# Mutational analysis of a minibinder against a Yinghuangia DUF6461 protein

The surface covered by the binder combined acidic loops, exposed hydrophobic side chains and a strand near the target's C-terminus. The target was a DUF6461 domain-containing protein from Yinghuangia, and the binder was an 84-residue minibinder.

Target sequence: MPDIHEPPDHEMYSWLDRPASPIGDGSLIFVKSLPADEVLRRLGADPAAAQLLSGEERANRGDAPELTSVHSLGGTWTLAFEPGGFDAFTEKPVRRLSVGTEVVMFNRDILAHCRFRHIVDGEPWTYFDAVAPDDRYGRHPDRLAEAMRRIGLDPDYDFNDYDDEDDNLITGEEPPHDGYWSSMTMALVETVTGLRLDPHALAPPAPTVNLPLTKAHRLSV

Starting binder sequence: NRRFRRIERRIKEIAPDKILVEVNLSNYEEVIKKYGENPKKVRLIEEDGVYFVPFKNEDGQEVILYIEDKELAEYVFKILEALQ

A model of the two together, with the target as the first chain:
């Protein structure tokens, strides 16, 4: 049974909301118990072709939005970072990545979706968009609800149901947070991983590849 | 437009430094003139039958054009892509 750790204070992740955030838009994909080479192979890359690039080197490349880096964090979890601002790791690639293990991911896309996904041995366990945390999907959609409440990510709250000026729906509650969905979602990721992500974790050199998956999620004209 | 306003509210809450602009046949030329100077990283995205053309403006801000008409979205995308 996958672990549930003590949820952190989401303010530990307030750095995700700064204009100079090290990740910006993109996906943080945590893979349990697999080394970086195996994560690369499961993503369809040849580890021998990977370039060892720092965060600064990746950001300065002309193909920067298409680069995926894979980071060994010195523990059980390996982190893949995809900065493209697309939801590139949809169900099929993420299920494949999770076979025999566990994947948890944070995604903030270019349209400001903020997504949590937890996948165990090819099976989606808990999926949701943080602006609608009551609309959870997966085999175990309620497993993290207590942790979500402790973080402040109310599992019964649907931001999209609040009225605009023309609606007559009365909610009776203020929205819980302005701009904290990213930090709260990462706090939930840590609840699953037990790993505090350092804002500088992506800066050291890491194996980096240009992945076809990122290109495959572009809408063709 | 209820759908546009919902997206606009989400962006204000989560990513307030992004610029969201609703684009239609009556305003697309003015929008390109106002926002589309030296665009970078121009993309075309479809989500739930609506089209988006995000790009970086001269100041490094993300500008996102919301366009319901597919043919207009493809046309605006081609114009901005050519301006890169």
């Amino acid at each position: 049974m996958p672990d549930i750790h003590e949820p952190p204070d989401h303010e530990m992740y307030s750095w995700l909301d700064r204009p100079a955030s090290p990740i910006g838009d993109g996906s943080l994909i945590f893979v349990k118990s697999l080394p970086a080479d195996e994560v690369l192979r499961r993503l369809g890359a040849d580890p021998a072709a990977a370039q060892l690039l720092s965060g600064e080197e990746r950001a300065n490349r002309g193909d920067a939005p298409e680069l995926t880096s894979v980071h060994s964090l010195g523990g059980t979890w390996t982190l893949a970072f995809e900065p493209g601002g697309f939801d590139a790791f949809t169900e099929k690639p993420v299920r494949r990545l999770s076979v025999g293990t566990e994947v948890v991911m944070f995604n903030r896309d270019i349209l400001a979706h903020c997504r949590f996904r937890h996948i165990v041995d090819g099976e989606p366990w808990t999926y949701f968009d943080a602006v609608a945390p009551d609309d959870r999907y997966g085999r175990h959609p309620d497993r993290l609800a207590e942790a979500m409440r402790r973080i402040g990510l109310d599992p019964d709250y649907d931001f999209n149901d609040y009225d605009d000026e023309d609606d007559n729906l009365i909610t009776g509650e203020e929205p819980p947070h302005d701009g904290y969905w990213s930090s709260m979602t990462m706090a939930l990721v840590e609840t699953v991983t037990g790993l505090r992500l350092d804002p500088h974790a992506l800066a050291p050199p890491a194996p980096t590849v240009n992945l076809p998956l990122t290109k495959a999620h572009r809408l063709s004209v | 437009n209820r759908r546009f306003r919902r997206i606009e509210r989400r962006i204000k809450e989560i990513a307030p430094d992004k610029i969201l602009v609703e684009v239609n046949l009556s305003n697309y030329e003015e929008v390109i003139k106002k926002y589309g100077e030296n665009p970078k990283k121009v993309r075309l995205i479809e989500e739930d039958g609506v089209y988006f053309v995000p790009f970086k403006n001269e100041d490094g801000q993300e500008v996102i054009l919301y366009i319901e008409d597919k043919e207009l979205a493809e046309y605006v995308f081609k114009i901005l892509e050519a301006l890169q």

All structures and all effects on binding were computed, not measured. Each design was made by mutating the current lead, initially the starting binder, and was compared with it.

## 1. L44V

L44V was predicted to make the binder neither tighter nor looser, and was not retained. Leu44, on the binder's second strand, lay against target Val221. Valine kept that contact and also reached target Leu219, suggesting that either aliphatic side chain suited this arrangement.

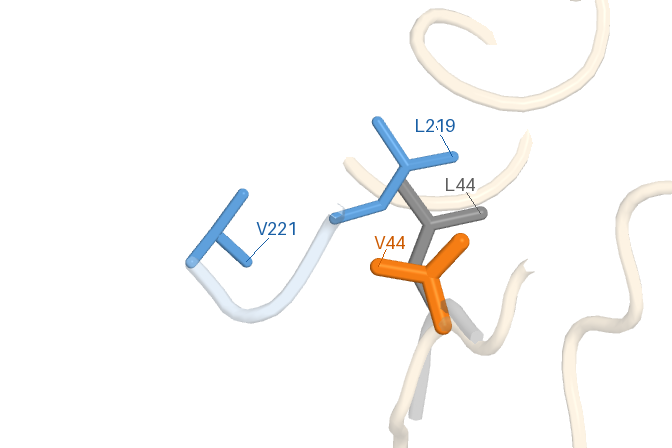
L44V beside target Leu219 and Val221, with the old side chain in gray, the new one in orange and target residues in blue. Only one of the repeated predictions is pictured each time, with dashes for its possible hydrogen bonds; the text counts only contacts that most of the models share.

## 2. Y51F and F52R

Adding Y51F and F52R was expected to weaken binding greatly. On the binder's third strand, Tyr51 had rested on target Leu219, and Phe52 on target Leu111. The variant could not be placed reliably, so its contacts were unknown. Bringing a charge to a hydrophobic contact was a plausible cause.

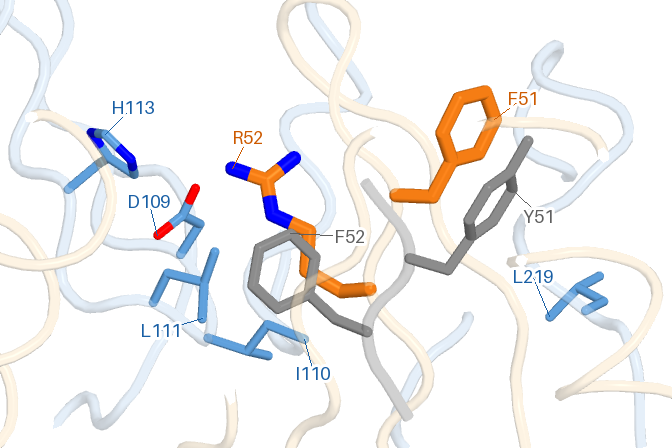
Y51F and F52R with target Asp109, Ile110, Leu111, His113 and Leu219.

## 3. I11L, E13F, E58K and E62N

Set against the current lead, the I11L, E13F, E58K and E62N variant showed inferior predicted binding. Binder Glu13 had contacted target Phe159, and binder Glu62 target Ile110, while the binder's Ile11 and Glu58 had made little or no contact. The modelled complex was too uncertain to explain the decline.

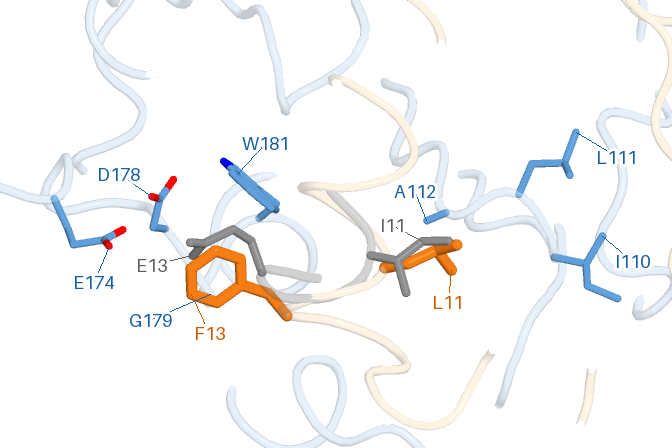
I11L and E13F near target Leu111, Ala112, Glu174, Asp178 and Trp181.

## 4. E13K and K41Y

The next design carried E13K and K41Y, which helped predicted binding and made it the current lead. In the binder's first helix, Glu13 had lain against target Phe159, whereas Lys13 formed salt bridges with target Glu174 and Asp178 and leaned on Trp181. In a binder loop, Tyr41 settled against target Pro65, which the lysine had only grazed.

The binder also shifted, gaining hydrogen bonds to the backbone of target Glu165 and Asp167 and losing one to Asp163. A positive charge suits acidic neighbours and an aromatic ring suits proline, so either mutation could have contributed.

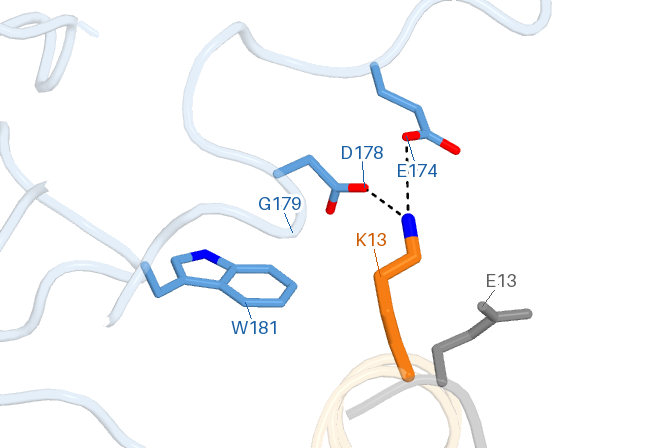
E13K with target Glu174, Asp178 and Trp181, the old binder superimposed on the new pose.

## 5. E62D

E62D amounted to an upgrade in modelled binding and was carried forward. Both acids at this position, on the binder's fourth strand, sat near the like charge of target Asp25. The shorter aspartate also contacted target Ile110, as binder Lys18 and Ile64 now did. The gain therefore probably reflected a closer fit around that isoleucine.

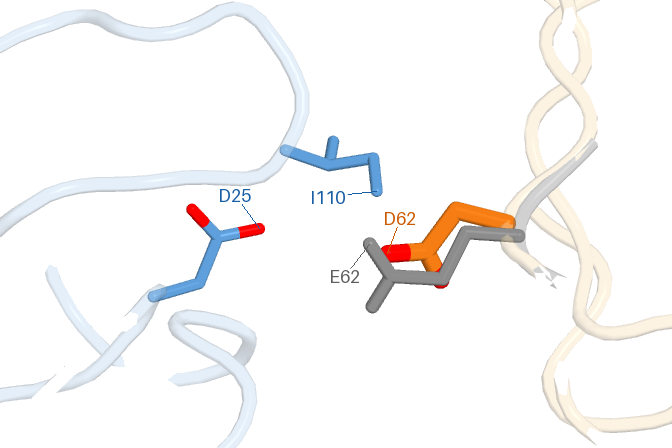
E62D beside target Asp25 and Ile110.

## 6. R3A, K18R and F52Q

R3A, K18R and F52Q were predicted to yield a much looser binder. Binder Ala3 gave up only a marginal contact, and Arg18 preserved the lysine's interactions with target Asp25 and Ile110. Binder Gln52 still met target Leu111, but with a polar amide replacing an aromatic ring. Poorer hydrophobic packing was a likely explanation, although F52Q was not tested alone.

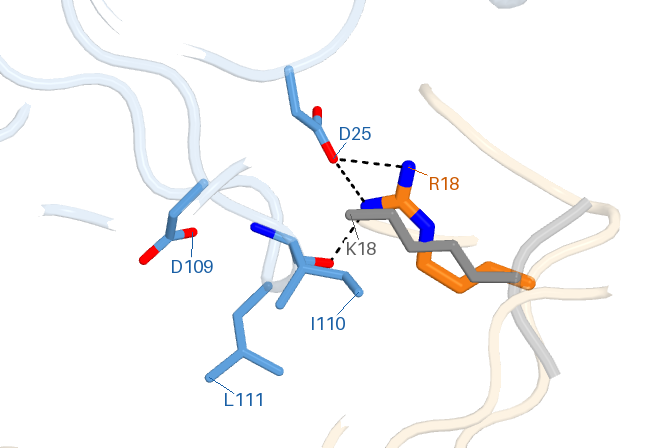
K18R with target Asp25, Asp109, Ile110 and Leu111.

## 7. N1S and Y41D

Introducing N1S and Y41D was expected to make binding weaker. Binder position 1 had no stable contact in either form. Binder Tyr41 had nestled among target Pro65, Glu66, Phe86 and Leu213, whereas aspartate scarcely reached the proline, and the binder moved. A short, charged side chain appeared unable to fill this largely nonpolar site.

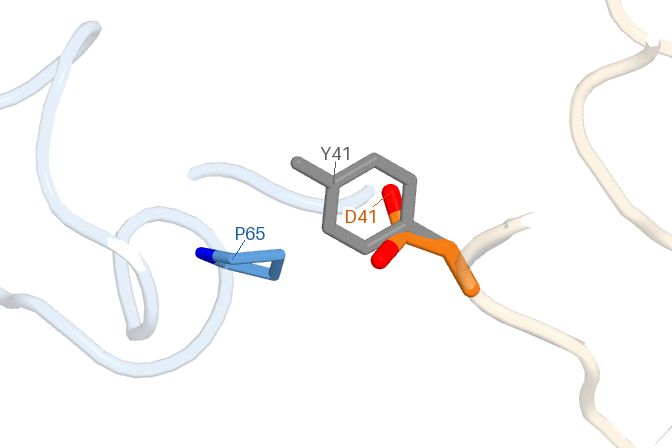
Y41D beside target Pro65, with the old binder overlaid on the new pose.

## 8. N1S, K18A and K78S

Compared with the current lead, the N1S, K18A and K78S variant had inferior computed binding. Of the replaced binder residues, only Lys18, in a loop, had engaged the target, through a salt bridge to Asp25 and both packing and a backbone hydrogen bond at Ile110. Alanine removed these interactions, which probably accounted for the result.

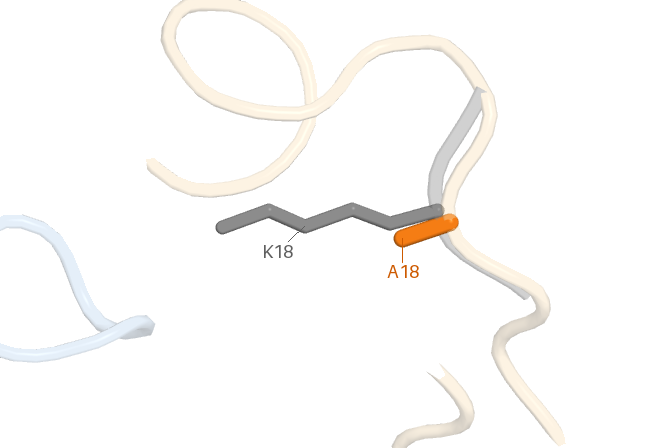
K18A with the old binder overlaid on the new pose and no target residue near enough to be drawn.

## 9. I7L, I14M, P54V and K70E

This design combined I7L, I14M, P54V and K70E. It improved predicted binding and became the current lead. Local contacts changed little: binder Met14 lay against target Arg108, Ala112 and Trp181, and binder Val54 against target Ile110, as their predecessors had. Binder Leu7 and Glu70 only brushed the target.

Elsewhere, binder Leu44 gained a backbone pairing with target Lys215, and binder Tyr41 a hydrogen bond to the backbone of target Gly62, although a salt bridge to target Asp167 was lost. Better seating along the target strand may have helped, but no single mutation could be credited.

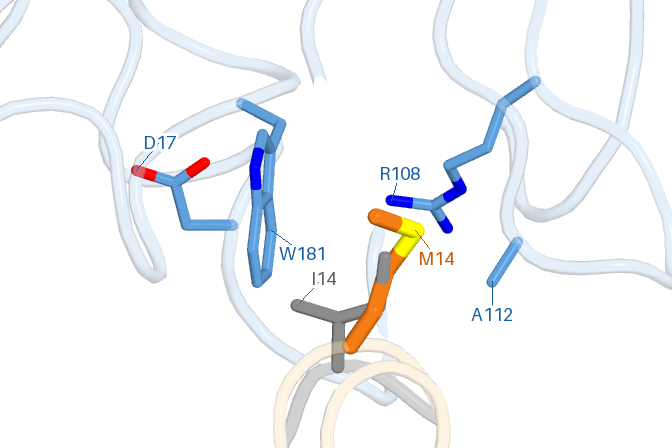
I14M among target Asp17, Arg108, Ala112 and Trp181.

## 10. R2Q, R6H and K18R

R2Q, R6H and K18R were predicted to give a tighter binder, which became the current lead. In the binder's first helix, Gln2 kept the hydrogen bond to the backbone of target Asp164, and position 6 exchanged contact with target Phe159 for packing and a hydrogen bond with target Asp167.

Binder Arg18 retained the salt bridge to target Asp25 and added hydrogen bonds to the backbone of target Asp109 and Ile110. Arginine can reach more acceptors at once than lysine, though its share of the gain was not isolated.

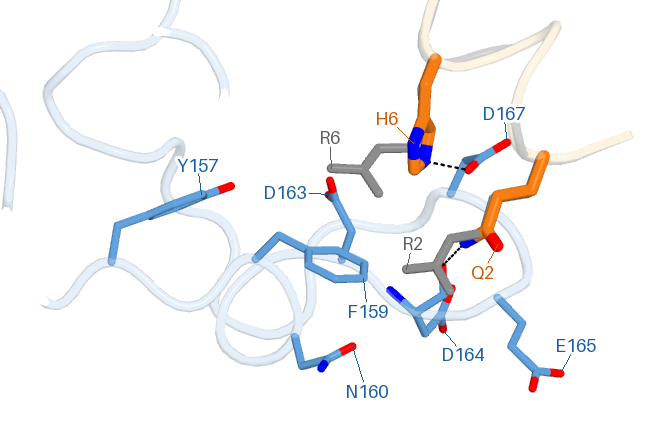
R2Q and R6H near target Phe159, Asp164, Glu165 and Asp167.

## 11. R18K, L44V, E46P and V54I

Adding R18K, L44V, E46P and V54I was expected to weaken binding sharply. Binder Leu44 and Glu46 had paired, backbone to backbone, with target Lys215, His217 and Leu219, and those bonds disappeared. Proline lacks a backbone NH and plausibly broke the pairing. Binder Lys18 also lost the arginine's bonds to the target backbone, while binder Ile54 kept contact with target Ile110 and added Leu111.

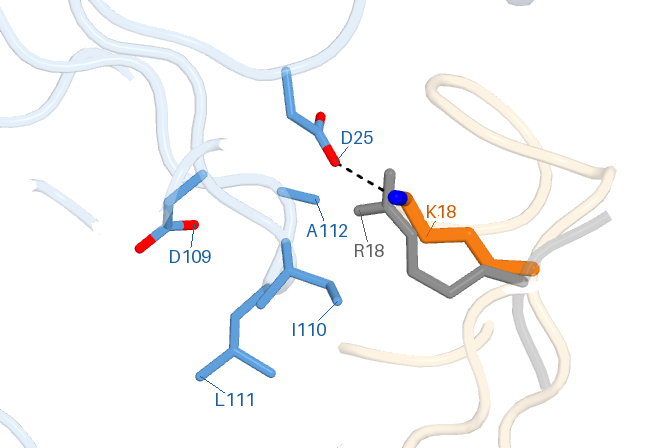
R18K with target Asp25, Asp109 and Ile110.

## 12. R10K, E47K and I64Y

Against the current lead, the R10K, E47K and I64Y variant was far inferior in predicted binding. Binder Arg10 had hydrogen-bonded to the backbone of target Leu111 and Ala112, whereas lysine merely rested on the alanine. Binder Lys47 traded the glutamate's hydrogen bond with target His113 for a salt bridge to Asp109, close to the target's like-charged Arg115. Binder Tyr64 kept target Ile110 but lost Leu111. The binder shifted, and the new salt bridge apparently could not offset the losses.

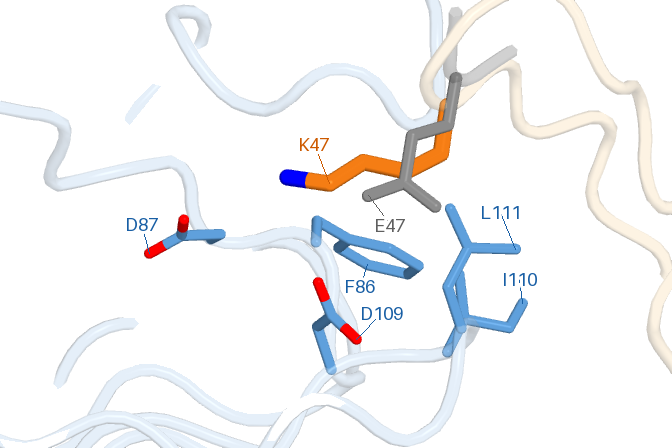
E47K near target Asp109, Ile110 and Leu111, with the old binder superimposed on the new pose.

## 13. I45D, E46S and E47Y

The next mutations were I45D, E46S and E47Y, which severely hurt modelled binding. Binder Ile45 had sat among target Phe86, Leu111, His217 and Leu219, of which aspartate retained only the first. Binder Ser46 lost the strand pairing, and binder Tyr47 touched target His113 without the former hydrogen bond. A charge in this mostly hydrophobic cluster may have helped displace the binder.

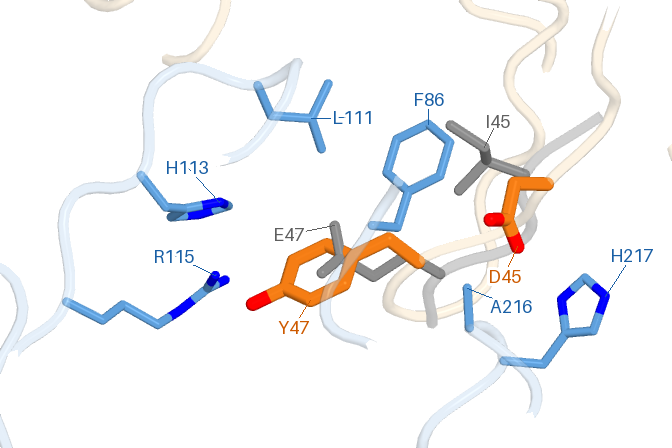
I45D and E47Y with target Phe86, Leu111, His113 and His217, the old binder overlaid on the new pose.

## 14. R10Y and V63W

R10Y and V63W represented a large downgrade in predicted binding. Binder Tyr10 kept the hydrogen bond to the backbone of target Ala112 but lost the one to Leu111, along with contact with target Trp181. Binder position 63 remained peripheral, suggesting that tyrosine was an incomplete substitute for arginine, although a structural effect of the bulky tryptophan remained possible.

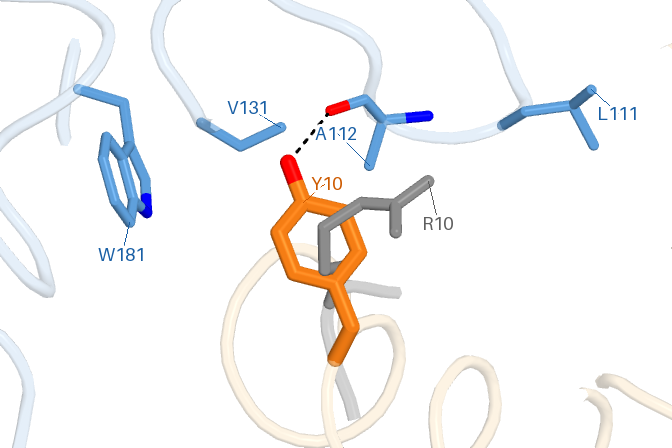
R10Y among target Leu111, Ala112, Val131 and Trp181.

## 15. K13F and E81P

K13F and E81P were predicted to produce a looser binder. The salt bridges from binder Lys13 to target Glu174 and Asp178 were lost, and in a shifted pose the phenylalanine met target Phe159 and Pro175. Binder position 81 stayed at the margin of the interface, but proline may have disturbed the third helix.

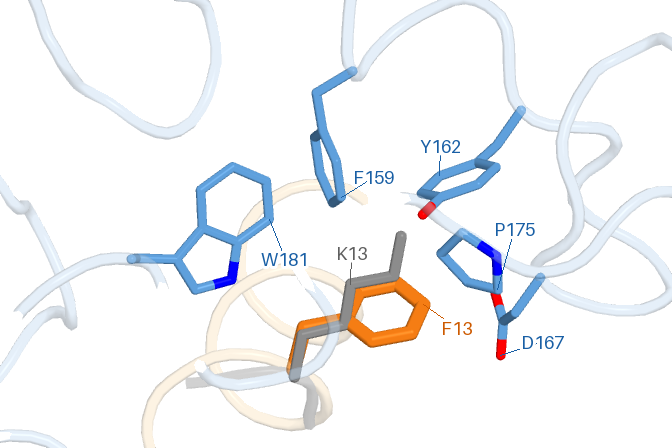
K13F near target Phe159, Pro175 and Trp181, with the old binder superimposed on the new pose.

## 16. L44F, F52Y and D62N

Introducing L44F, F52Y and D62N was expected to weaken binding. The backbone partners of binder position 44 changed from target Lys215 and His217 to His217 and Leu219, and binder Glu46 moved along to target Val221. Binder Tyr52 and Asn62 preserved contact with target Leu111 and Ile110, respectively. The slipped strand register was thus a plausible cause.

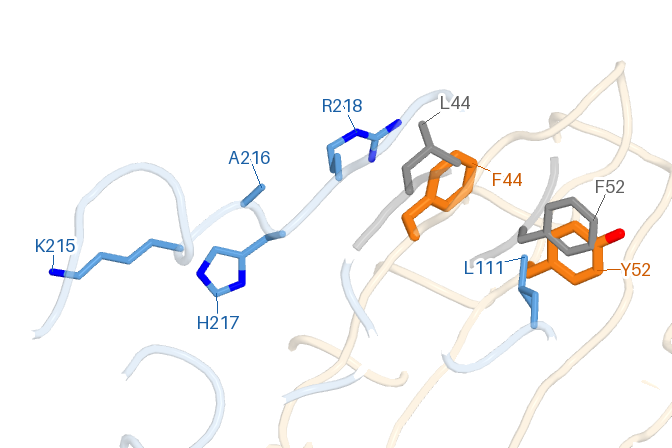
L44F and F52Y with target Leu111, Lys215, His217 and Arg218.

## 17. R9N, R10I, K13N and P16V

Relative to the current lead, the R9N, R10I, K13N and P16V variant showed far inferior computed binding. Binder Ile10 touched target Ala112 but could not reproduce the arginine's hydrogen bonds. Binder Asn13 lost the lysine's salt bridges, binder Val16 lost contact with target Pro19, and binder position 9 remained unengaged. Removing so much positive charge probably loosened the helix from the acidic surface.

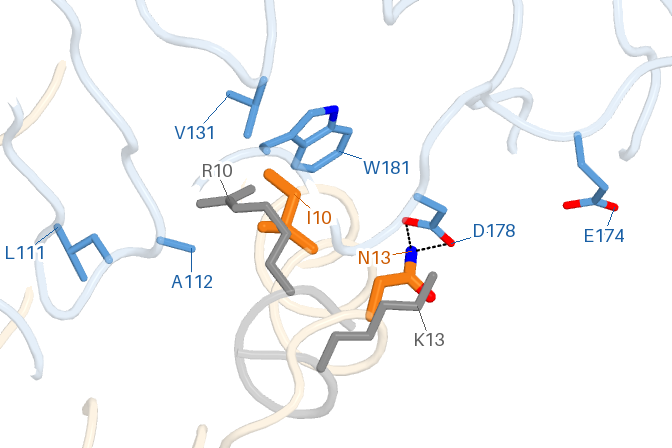
R10I and K13N with target Ala112, Glu174, Asp178 and Trp181.

## 18. M14S, F52M and D62S

M14S, F52M and D62S amounted to a large downgrade in modelled binding. Binder Ser14 hydrogen-bonded to target Arg108 and still touched Trp181, but lost the methionine's packing against target Arg108 and Ala112. Binder Met52 and Ser62 stayed on target Leu111 and Ile110, respectively. The binder shifted, possibly because positions 14 and 52 offered less nonpolar bulk.

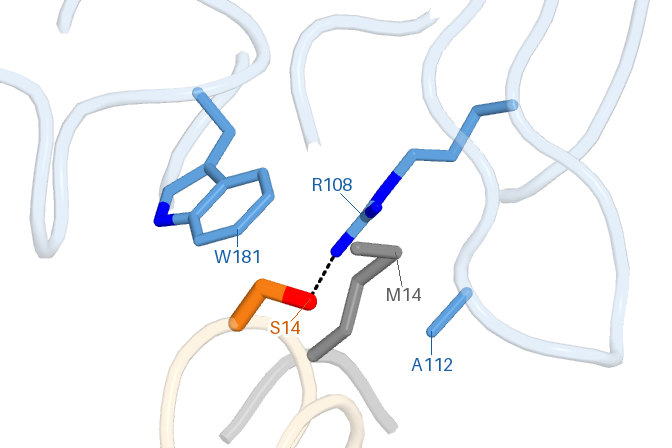
M14S beside target Arg108, Ala112 and Trp181.

## Final design and interface preferences

Design 10 was the best overall, with a confidently modelled interface and far better predicted binding than the starting binder. It carried R2Q, R6H, I7L, E13K, I14M, K18R, K41Y, P54V, E62D and K70E.

Final binder sequence: NQRFRHLERRIKKMAPDRILVEVNLSNYEEVIKKYGENPKYVRLIEEDGVYFVVFKNEDGQDVILYIEDEELAEYVFKILEALQ

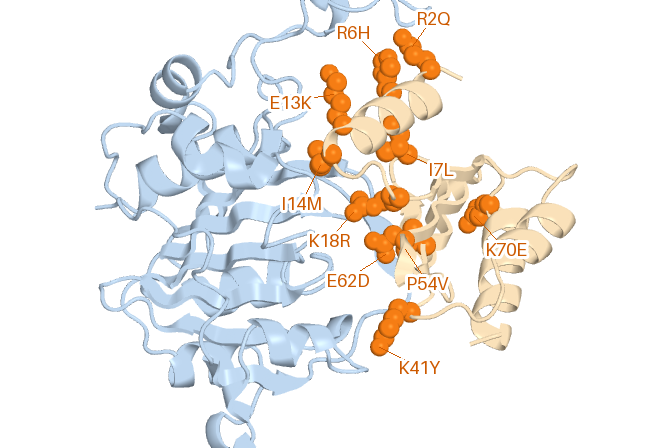
The final complex, with the target in pale blue, the binder in pale orange and side chains that differ from the start as orange spheres.

Although most mutations were assessed in groups, the predictions favored three broad features. The first was a set of long side chains on the binder's first helix and following loop. Binder Arg10 bonded to the backbone of target Leu111 and Ala112, binder Lys13 paired with target Glu174 and Asp178, and binder Arg18 paired with target Asp25. A nonpolar residue at binder position 14 covered target Ala112 and Trp181.

The second was hydrophobic coverage, with binder Phe52 on target Leu111, aliphatic binder residues 54 and 64 on target Ile110, and binder Tyr41 on target Pro65. Aspartate was preferred to glutamate at binder position 62, the only gain traced to a single mutation.

The third was backbone pairing of binder positions 44 and 46 with target Lys215, His217 and Leu219, supported by the binder's hydrophobic Ile45 and by its Glu47 bonding to target His113.

The predictions disfavored designs that put proline in the paired strand or shifted its register, placed charged or small polar residues at binder positions 14, 41, 45 or 52, replaced binder Arg10, or removed the positive charge at binder positions 13 or 18.